# Substitutions in an antibody Fv modelled against OmpR

The target was the transcriptional regulatory protein OmpR from Pseudomonadota, possibly a single domain of it: MITLGGSDYRTLQALVMHPHRPLSRDFLLDCAFGRHGAANDRAIDVCISRLRAHLDTRARPSPLIRTVRNEGYMLAADVVSVSV

Starting Fv, numbered sequentially along each chain: VH: EVQLQESGPSLVKPSQTLSLTCSVTGDSRHIILISWIRKFPGNKLEYMGYIFLDKIFNYHPSLKSRISITRDTSKNQYYLQLNSVTTEDTATYYCASHAGSVWGAGTTVTVSS VL: DIVLTQSPATLSVTPGDSVSLSCRASQSVNDYLHWYQQKSHESPRLLIKYTSESLSGIPSRFSGSGSGTDFTLSINSVETEDFGMYFCQQLNLFVGTFGGGTKLEIK

Modelled complex:
Amino acid sequence: MITLGGSDYRTLQALVMHPHRPLSRDFLLDCAFGRHGAANDRAIDVCISRLRAHLDTRARPSPLIRTVRNEGYMLAADVVSVSV
Amino acid sequence: EVQLQESGPSLVKPSQTLSLTCSVTGDSRHIILISWIRKFPGNKLEYMGYIFLDKIFNYHPSLKSRISITRDTSKNQYYLQLNSVTTEDTATYYCASHAGSVWGAGTTVTVSS
Amino acid sequence: DIVLTQSPATLSVTPGDSVSLSCRASQSVNDYLHWYQQKSHESPRLLIKYTSESLSGIPSRFSGSGSGTDFTLSINSVETEDFGMYFCQQLNLFVGTFGGGTKLEIK
């Protein structure tokens, strides 16, 4: 069983709610840490790195979370067509 | 094409647990995200919650204490449990894929003594 | 708690008319606002996602506009198959919220 920390969980929730839609680092920071948090863009990059370690397995044909240059991060799975 | 179909009891007594199944069929793979939505008498819709990869769950705050959404990937099925039901839980229950692109036909559940 | 208020509650029109349905949010939902159609005895059908994004298989007479708190679904030249319920839904937060709906009916 994989356990996610609070900020990682909230980051994944934001991505899951808006698949195939790039979400900015600022938006993800707000979701994960809130408006008054001390976190910066690096904090969200670390959250994404940890999420990729949990989600990108040999069983999947492609990464679920993609970096979209100059836009942020995106859940790139078609939730209807992904085999588990 | 992916198809979703809800099944379960049409009548449940107050204080009992409502249990529904969403079965995924068609020419596709397993769905990894399923939402549950219900429609009350009077045409009001409520987003109840979702499950993603059996690791991420999100529930409507008013239901959080009594709702559970789970899945069985070997059977390609998703489940809704709603504990301690009252007559106000009478509704048509739907499962849907992400962003509402595919919906089941719905199953009507009446909570009555 | 984000409340979506749809107006009017009922809209009576003649086929061929063009109409606009309103959805107002109690706080900004950015562009994370979706529109559904539901006819009697049918499941909801997604018409417009993310305020204005069209979908394959949805007639071009349906369009969406707005931002923040004020959103509009437009139906250009209503057809007889368009009568039914219309709902807006926000997904800006992790739990979505639906509006109360607008009934589009024949005059």
């Amino acid at each position: 069983m994989i356990t996610l920390g609070g900020s990682d969980y909230r980051t994944l929730q934001a991505l899951v709610m808006h698949p195939h839609r790039p979400l900015s680092r600022d938006f993800l920071l707000d979701c994960a840490f809130g408006r008054h948090g001390a976190a910066n863009d690096r904090a969200i990059d670390v959250c994404i790195s940890r999420l990729r370690a949990h989600l990108d397995t040999r069983a999947r044909p492609s990464p679920l979370i993609r970096t979209v240059r100059n836009e942020g991060y995106m859940l790139a799975a078609d939730v209807v067509s992904v085999s588990v | 094409e992916v198809q979703l179909q809800e099944s379960g009891p049409s009548l449940v007594k107050p204080s009992q647990t409502l249990s529904l199944t969403c079965s995924v069929t068609g020419d596709s793979r397993h769905i990894i995200l399923i939402s549950w939505i219900r429609k009350f008498p009077g045409n009001k819709l409520e987003y109840m919650g979702y499950i993603f990869l059996d690791k991420i769950f999100n529930y409507h705050p008013s239901l959080k204490s009594r709702i559970s959404i789970t899945r069985d990937t070997s059977k390609n099925q998703y489940y809704l449990q709603l504990n301690s039901v009252t007559t106000e839980d009478t509704a048509t229950y739907y499962c849907a894929s992400h962003a509402g692109s595919v919906w089941g036909a719905g199953t009507t559940v009446t909570v009555s003594s | 708690d984000i409340v979506l208020t749809q107006s009017p509650a009922t809209l009576s029109v003649t086929p061929g008319d063009s109409v606009s349905l309103s959805c107002r949010a109690s706080q900004s939902v950015n562009d994370y606002l979706h529109w559904y159609q539901q006819k009697s005895h049918e499941s909801p059908r997604l018409l417009i996602k993310y305020t204005s994004e069209s979908l394959s298989g949805i007639p071009s007479r349906f369009s969406g506009s707005g931002s923040g708190t004020d959103f509009t679904l437009s139906i250009n030249s209503v057809e007889t198959e368009d009568f039914g319920m219309y709902f807006c839904q926000q997904l800006n937060l992790f739990v979505g919220t639906f509006g109360g709906g607008t009934k589009l009916e024949i005059k």

All structures and outcomes were computational predictions, and none was measured in an assay.

## Candidate 1

VH isoleucine 56 was changed to leucine and VL asparagine 92 to tyrosine, in a starting design too uncertainly placed to assign contacts. The predicted interaction with the target benefited greatly, making this the incumbent. VH Leu56 packed against target Tyr9 and Leu12, while VL Tyr92 lay against target Phe27 and Arg35 and hydrogen-bonded to Asp30. Anchoring both chains may have settled the pose, although neither substitution was tested alone.

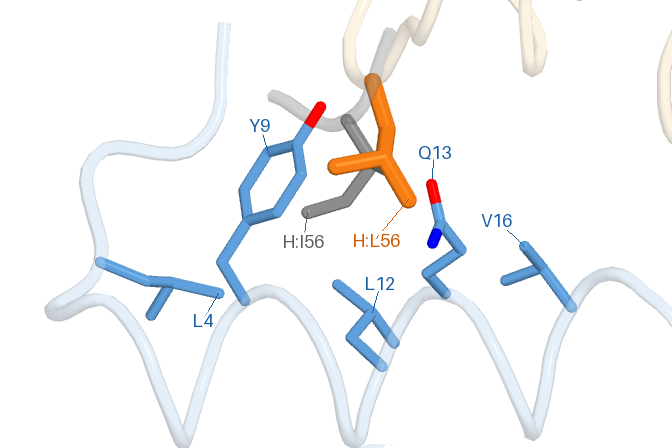
VH isoleucine 56 to leucine near target Tyr9 and Leu12, with the old side chain gray, the new one orange and target residues blue. These views use one predicted model apiece and draw its polar contacts as dashes; only those that persist from model to model count as bonds in the text.

## Candidate 2

VL asparagine 30, which had no persistent target contact, was changed to arginine. In predicted binding, the variant was superior to the incumbent and replaced it. The pose shifted, and VL Arg30 formed a salt bridge with target Asp30 while packing against Asp26 and Phe27. Its length and positive charge probably suited this acidic patch.

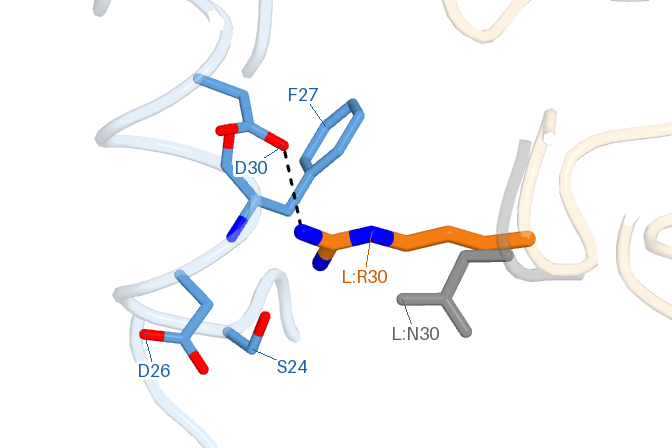
VL asparagine 30 to arginine, with target Asp26, Phe27 and Asp30.

## Candidate 3

The substitutions were VH tyrosine 50 to glutamate, VH phenylalanine 52 to tryptophan and VL aspartate 31 to tyrosine. VH Tyr50 had hydrogen-bonded to target Gln13 and touched Met17, VH Phe52 had touched target Val16, and VL Asp31 had formed a salt bridge with target Arg21.

Predicted binding became much worse, and the incumbent stayed. No reliable pose remained. Charge beside a nonpolar surface, a bulkier ring or removal of the salt bridge could each have contributed.

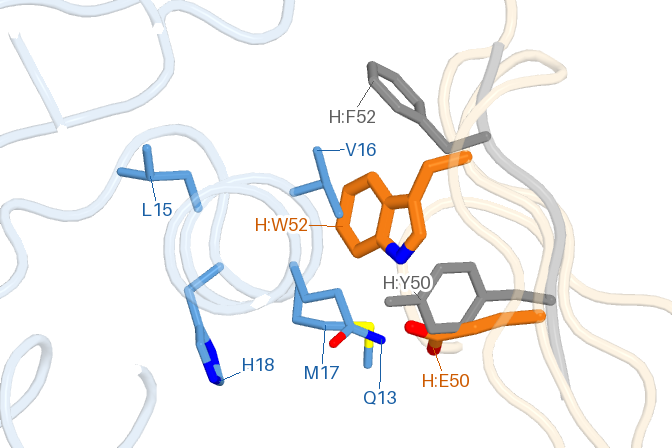
VH tyrosine 50 to glutamate and phenylalanine 52 to tryptophan, overlaid on the earlier pose near target Gln13, Val16 and Met17.

## Candidate 4

VL arginine 30 was changed to threonine and VL leucine 91 to phenylalanine. The arginine had engaged target Asp26, Phe27 and Asp30; the leucine had touched target Met17 and made a backbone hydrogen bond to His18.

The modelled interaction suffered, and the pair was discarded. In a shifted pose, VL Thr30 made no lasting contact, and VL Phe91 kept target Met17 but lost the hydrogen bond. Removing the salt bridge probably contributed, given candidate 2.

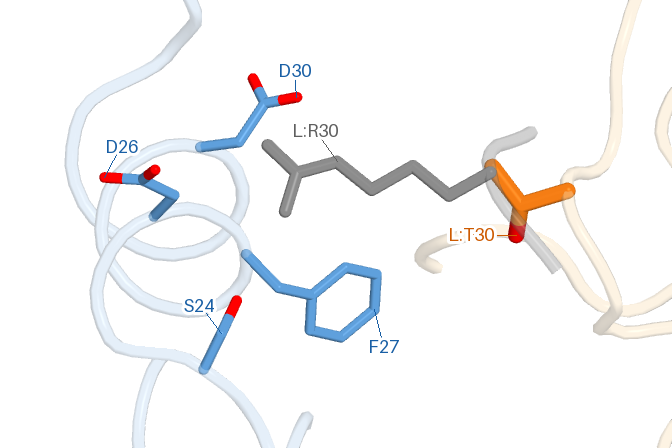
VL arginine 30 to threonine, with target Asp26, Phe27 and Asp30.

## Candidate 5

VH phenylalanine 52, which touched target Val16, was changed to methionine, and VL tyrosine 32, which packed against target His18, Arg21, Leu23 and Phe27, to histidine. As a binder, the variant was predicted to be far inferior to the incumbent and was dropped.

VH Met52 reached more widely, to target Tyr9, Leu12, Gln13 and Val16, but VL His32 retained only target His18 and Phe27. The smaller, more polar ring may have filled its site poorly.

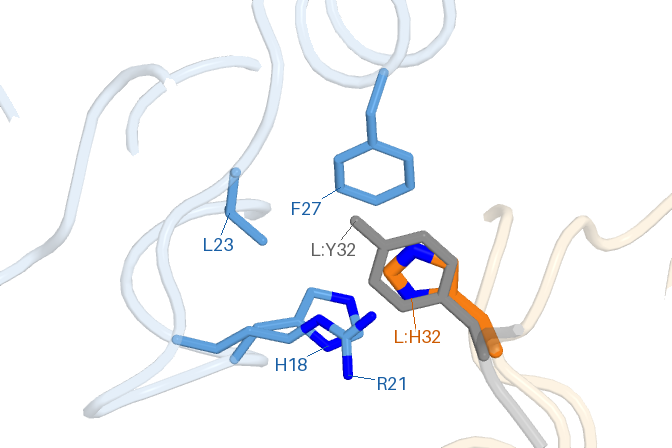
VL tyrosine 32 to histidine, with target His18, Arg21, Leu23 and Phe27.

## Candidate 6

VL tyrosines 32 and 92 were each changed to phenylalanine. The first had packed against target His18, Arg21, Leu23 and Phe27, and the second had engaged target Phe27, Asp30 and Arg35. With both hydroxyls removed, computed binding worsened, and the incumbent remained.

The pose shifted. VL Phe32 kept its partners, whereas VL Phe92 kept only target Phe27. The lost hydrogen bond to target Asp30 was a plausible cause, though it was not isolated.

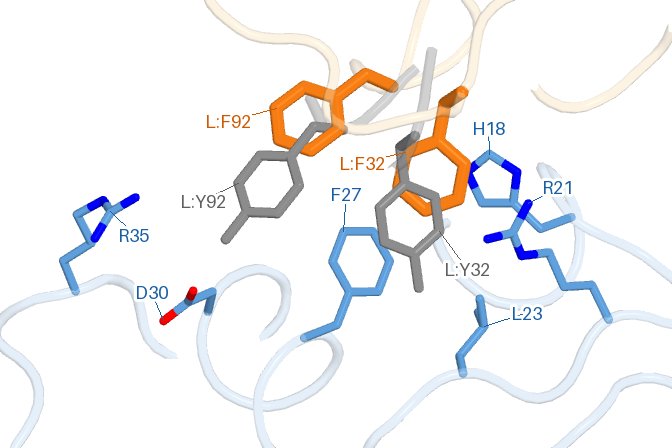
VL tyrosines 32 and 92 to phenylalanine, with target His18, Arg21, Leu23, Phe27, Asp30 and Arg35.

## Candidate 7

VH leucine 53, then without a stable contact, was changed to tyrosine, and VL tyrosine 32, against target His18, Arg21, Leu23 and Phe27, to histidine. The predicted interaction suffered severely, and neither was kept.

VH Tyr53 found no steady partner, and VL His32 again lost target Arg21 and Leu23. The resemblance to candidate 5 pointed toward the shared histidine.

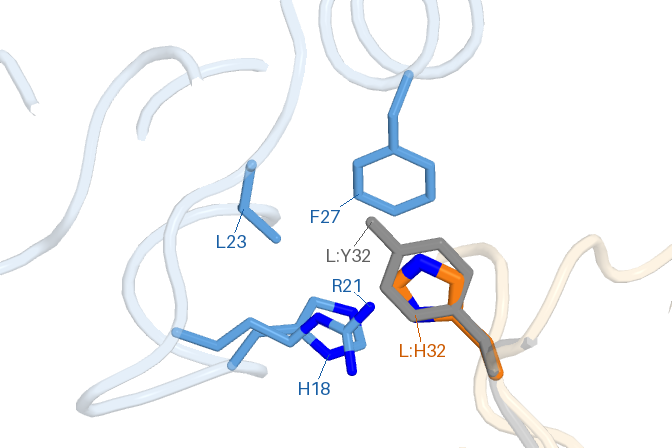
VL tyrosine 32 to histidine, with target His18, Arg21, Leu23 and Phe27.

## Candidate 8

The substitutions were VH isoleucine 32 to leucine, VH phenylalanine 57 to threonine and VL glycine 96 to leucine. The isoleucine had touched target Leu75 and Val80, the phenylalanine had made a backbone hydrogen bond to target Tyr9, and the glycine had lacked a regular contact.

For target binding, the variant was predicted to surpass the incumbent and took its place. VH Leu32 now touched target Val79, and VH Thr57 only grazed target Tyr9. VL Leu96 and the unchanged VH Leu33 both packed against target Met17, and VH His30 gained a hydrogen bond to the target Val79 backbone, while VH Leu56 left target Leu12 and Val16. Better enclosure of the nonpolar methionine may have helped, but no single substitution could be credited.

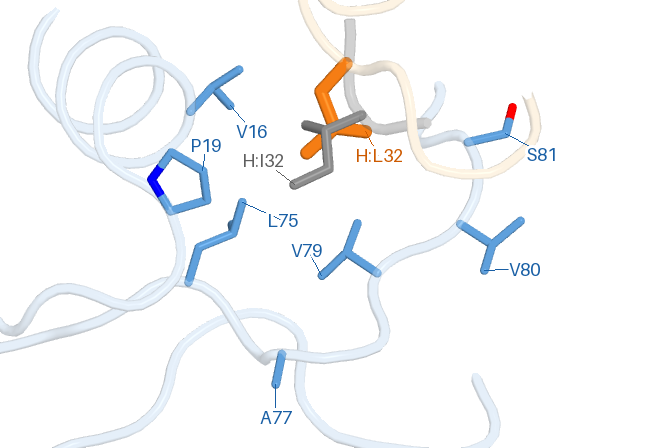
VH isoleucine 32 to leucine, with target Leu75, Val79 and Val80.

## Candidate 9

VL tyrosine 50, which hydrogen-bonded to target His18 and packed against His18 and Arg21, was changed to arginine. Expected binding fell sharply, and the tyrosine was retained.

VL Arg50 lost target His18 and brought its positive charge close to target Arg21. The pose shifted, and VH lost contacts with target Tyr9, Met17 and Val79. Repulsion probably compounded the loss of the ring.

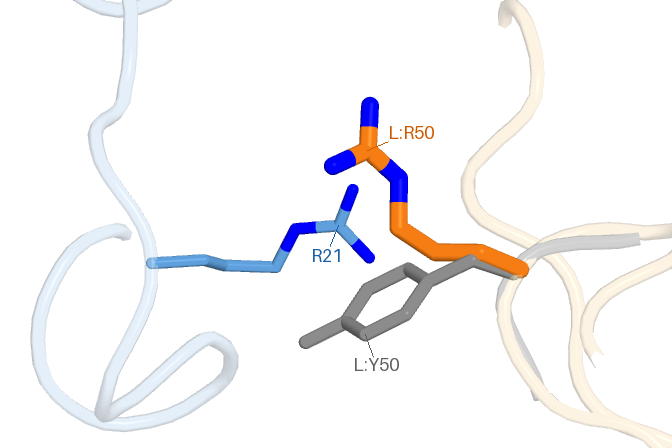
VL tyrosine 50 to arginine near target Arg21, with the old binder overlaid on the new pose.

## Candidate 10

In VL, arginine 30 was changed to serine, tyrosine 32 to phenylalanine and tyrosine 92 to leucine. They had contacted, respectively, target Asp26 and Asp30; His18, Arg21, Leu23 and Phe27; and Phe27, Asp30 and Arg35. The computed interaction suffered greatly, and the incumbent stood.

In a shifted pose, VL Ser30 had no steady partner, VL Phe32 kept only target His18 and Phe27, and VL Leu92 merely brushed target Phe27. Losing both polar links to target Asp30 probably contributed.

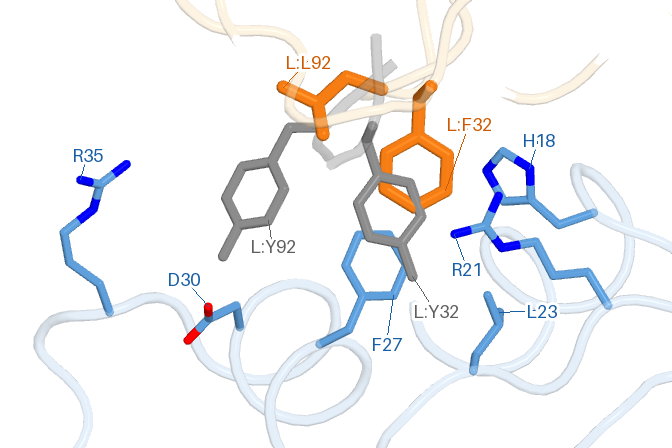
VL tyrosine 32 to phenylalanine and tyrosine 92 to leucine, with target His18, Arg21, Leu23, Phe27, Asp30 and Arg35.

## Candidate 11

VH histidine 30, hydrogen-bonded to the target Val79 backbone, was changed to leucine, and VL aspartate 31, paired with target Arg21, to glutamate. The resulting binder was predicted to be inferior to the incumbent and was set aside.

VL Glu31 preserved the salt bridge, while VH Leu30 traded the hydrogen bond for packing against target Ser81. The pose shifted, and VH Phe52 left target Tyr9 and Gln13 for Leu12. Either substitution might have caused this rearrangement.

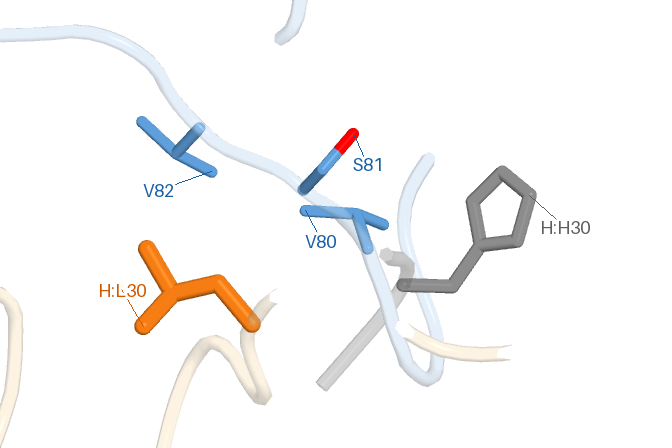
VH histidine 30 to leucine near target Val80, Ser81 and Val82, with the old binder overlaid on the new pose.

## Candidate 12

In VH, histidine 30 was changed to leucine, leucine 53 to valine and histidine 98 to methionine. The histidines had contacted target Val79 and Pro19, respectively, and the leucine by now packed against target Leu12, Val16, Val82 and Val84. Modelled binding worsened, and all three were discarded.

VH Leu30 and Met98 made only glancing contacts, and VH Val53 made no consistent one. Valine may have been too short to reach the hydrophobic patch.

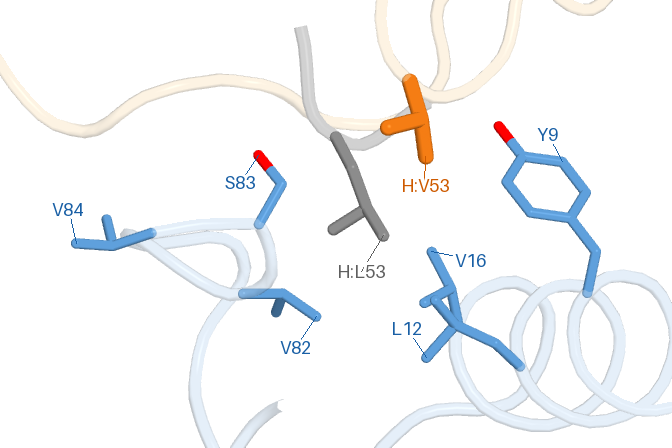
VH leucine 53 to valine, with target Leu12, Val16, Val82 and Val84.

## Candidate 13

VH leucine 56, against target Tyr9 and Val84, was changed to tyrosine. The predicted interaction was essentially unaffected, and the incumbent was kept. VH Tyr56 still touched target Tyr9, although it and VH Leu53 both lost target Val84. The position apparently tolerated a ring without profiting from it.

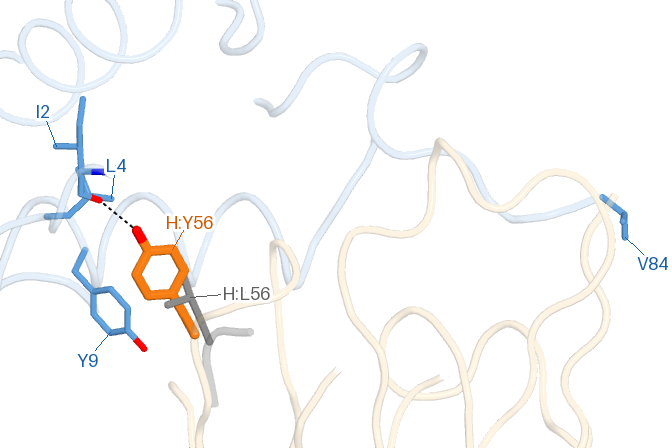
VH leucine 56 to tyrosine, with target Tyr9 and Val84.

## Candidate 14

VH histidine 98, resting against target Pro19, was changed to threonine. In predicted binding, the variant was on par with the incumbent and did not replace it. VH Thr98 maintained the contact, suggesting that no ring was needed. The hydrogen bond from VH His30 to target Val79 disappeared without evident cost.

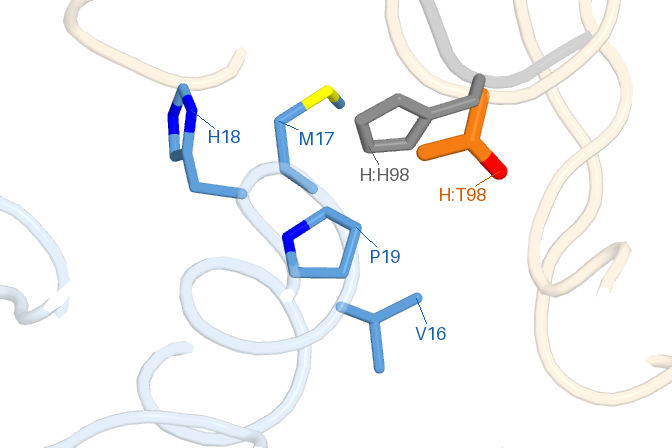
VH histidine 98 to threonine, with target His18 and Pro19.

## Candidate 15

VL tyrosine 50, which engaged target His18 and Arg21, was changed to glutamine, and VL phenylalanine 94, against target Arg10, Gln13, Ala14 and Cys31, to isoleucine. Computed binding became much worse, and the pair was dropped.

The pose shifted. VL Gln50 kept the hydrogen bond to target His18 but no longer packed against it. VL Ile94 lost target Ala14 and Cys31, despite gaining Tyr9 and a backbone hydrogen bond to Gln13. Broad aromatic surfaces probably mattered at one or both positions.

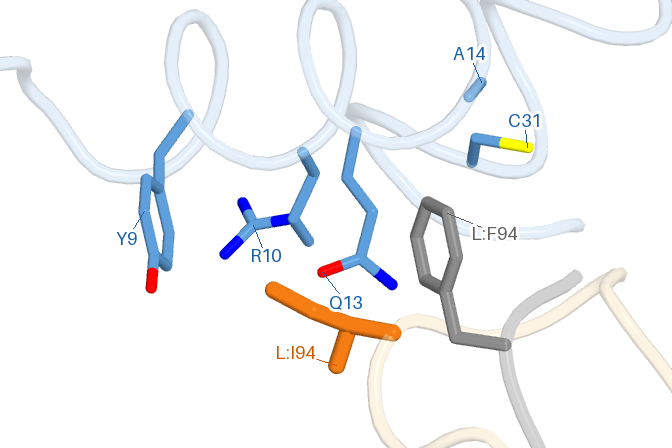
VL phenylalanine 94 to isoleucine, with target Tyr9, Arg10, Gln13, Ala14 and Cys31.

## Candidate 16

The substitutions were VH lysine 55 to glycine, VL valine 29 to isoleucine and VL arginine 30 to aspartate. The lysine had touched target Met1 and hydrogen-bonded to the Val84 backbone, the valine had grazed target Arg35, and the arginine had engaged target Asp26 and Asp30.

The modelled interaction suffered, and the incumbent remained. None of the new residues held a target contact. Charge reversal beside the target aspartates was a likely contributor, though it was not tested alone.

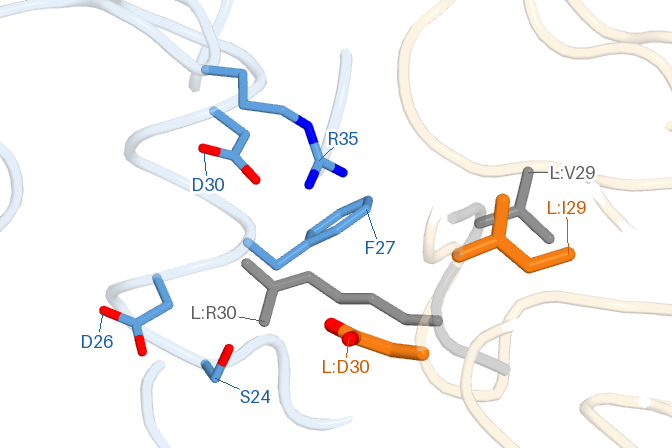
VL arginine 30 to aspartate and valine 29 to isoleucine, with target Asp26, Asp30 and Arg35.

## Final design and target preferences

Candidate 8 was the best overall, carrying VH Leu32, Leu56 and Thr57 and VL Arg30, Tyr92 and Leu96. It was predicted to bind far better than the starting design, with moderate confidence in the interface.

Final sequence: VH: EVQLQESGPSLVKPSQTLSLTCSVTGDSRHILLISWIRKFPGNKLEYMGYIFLDKLTNYHPSLKSRISITRDTSKNQYYLQLNSVTTEDTATYYCASHAGSVWGAGTTVTVSS VL: DIVLTQSPATLSVTPGDSVSLSCRASQSVRDYLHWYQQKSHESPRLLIKYTSESLSGIPSRFSGSGSGTDFTLSINSVETEDFGMYFCQQLYLFVLTFGGGTKLEIK

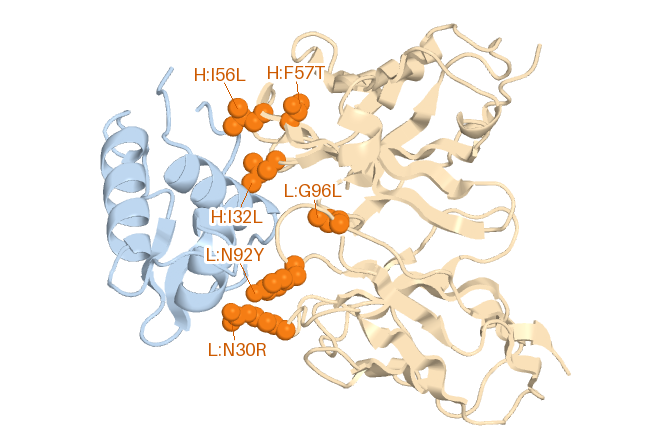
The final complex, with the target pale blue, the binder pale orange and side chains differing from the start as orange spheres.

The predictions favored complementary charge and aromatic packing in VL. Target Asp30 was best served by a long cation at VL position 30 and a hydrogen-bonding tyrosine at 92. Target Arg21 paired with the acidic VL Asp31 and Glu53 and, together with His18, packed against VL Tyr32 and Tyr50. VL Phe94 covered target Arg10, Gln13, Ala14 and Cys31.

Elsewhere, the favored design relied mainly on nonpolar side chains. VH Leu33, VH Tyr50 and VL Leu96 surrounded target Met17, while VH Phe52, Leu53 and Leu56 covered the patch formed by target Tyr9, Leu12, Val16, Val82 and Val84. Tyrosine at VH 56 and threonine at VH 98 were tolerated without predicted gain.

The predictions argued against a positive charge facing target Arg21, short or acidic residues at VL 30, and replacement of the VL interface aromatics, although most of those replacements were tested only in combination.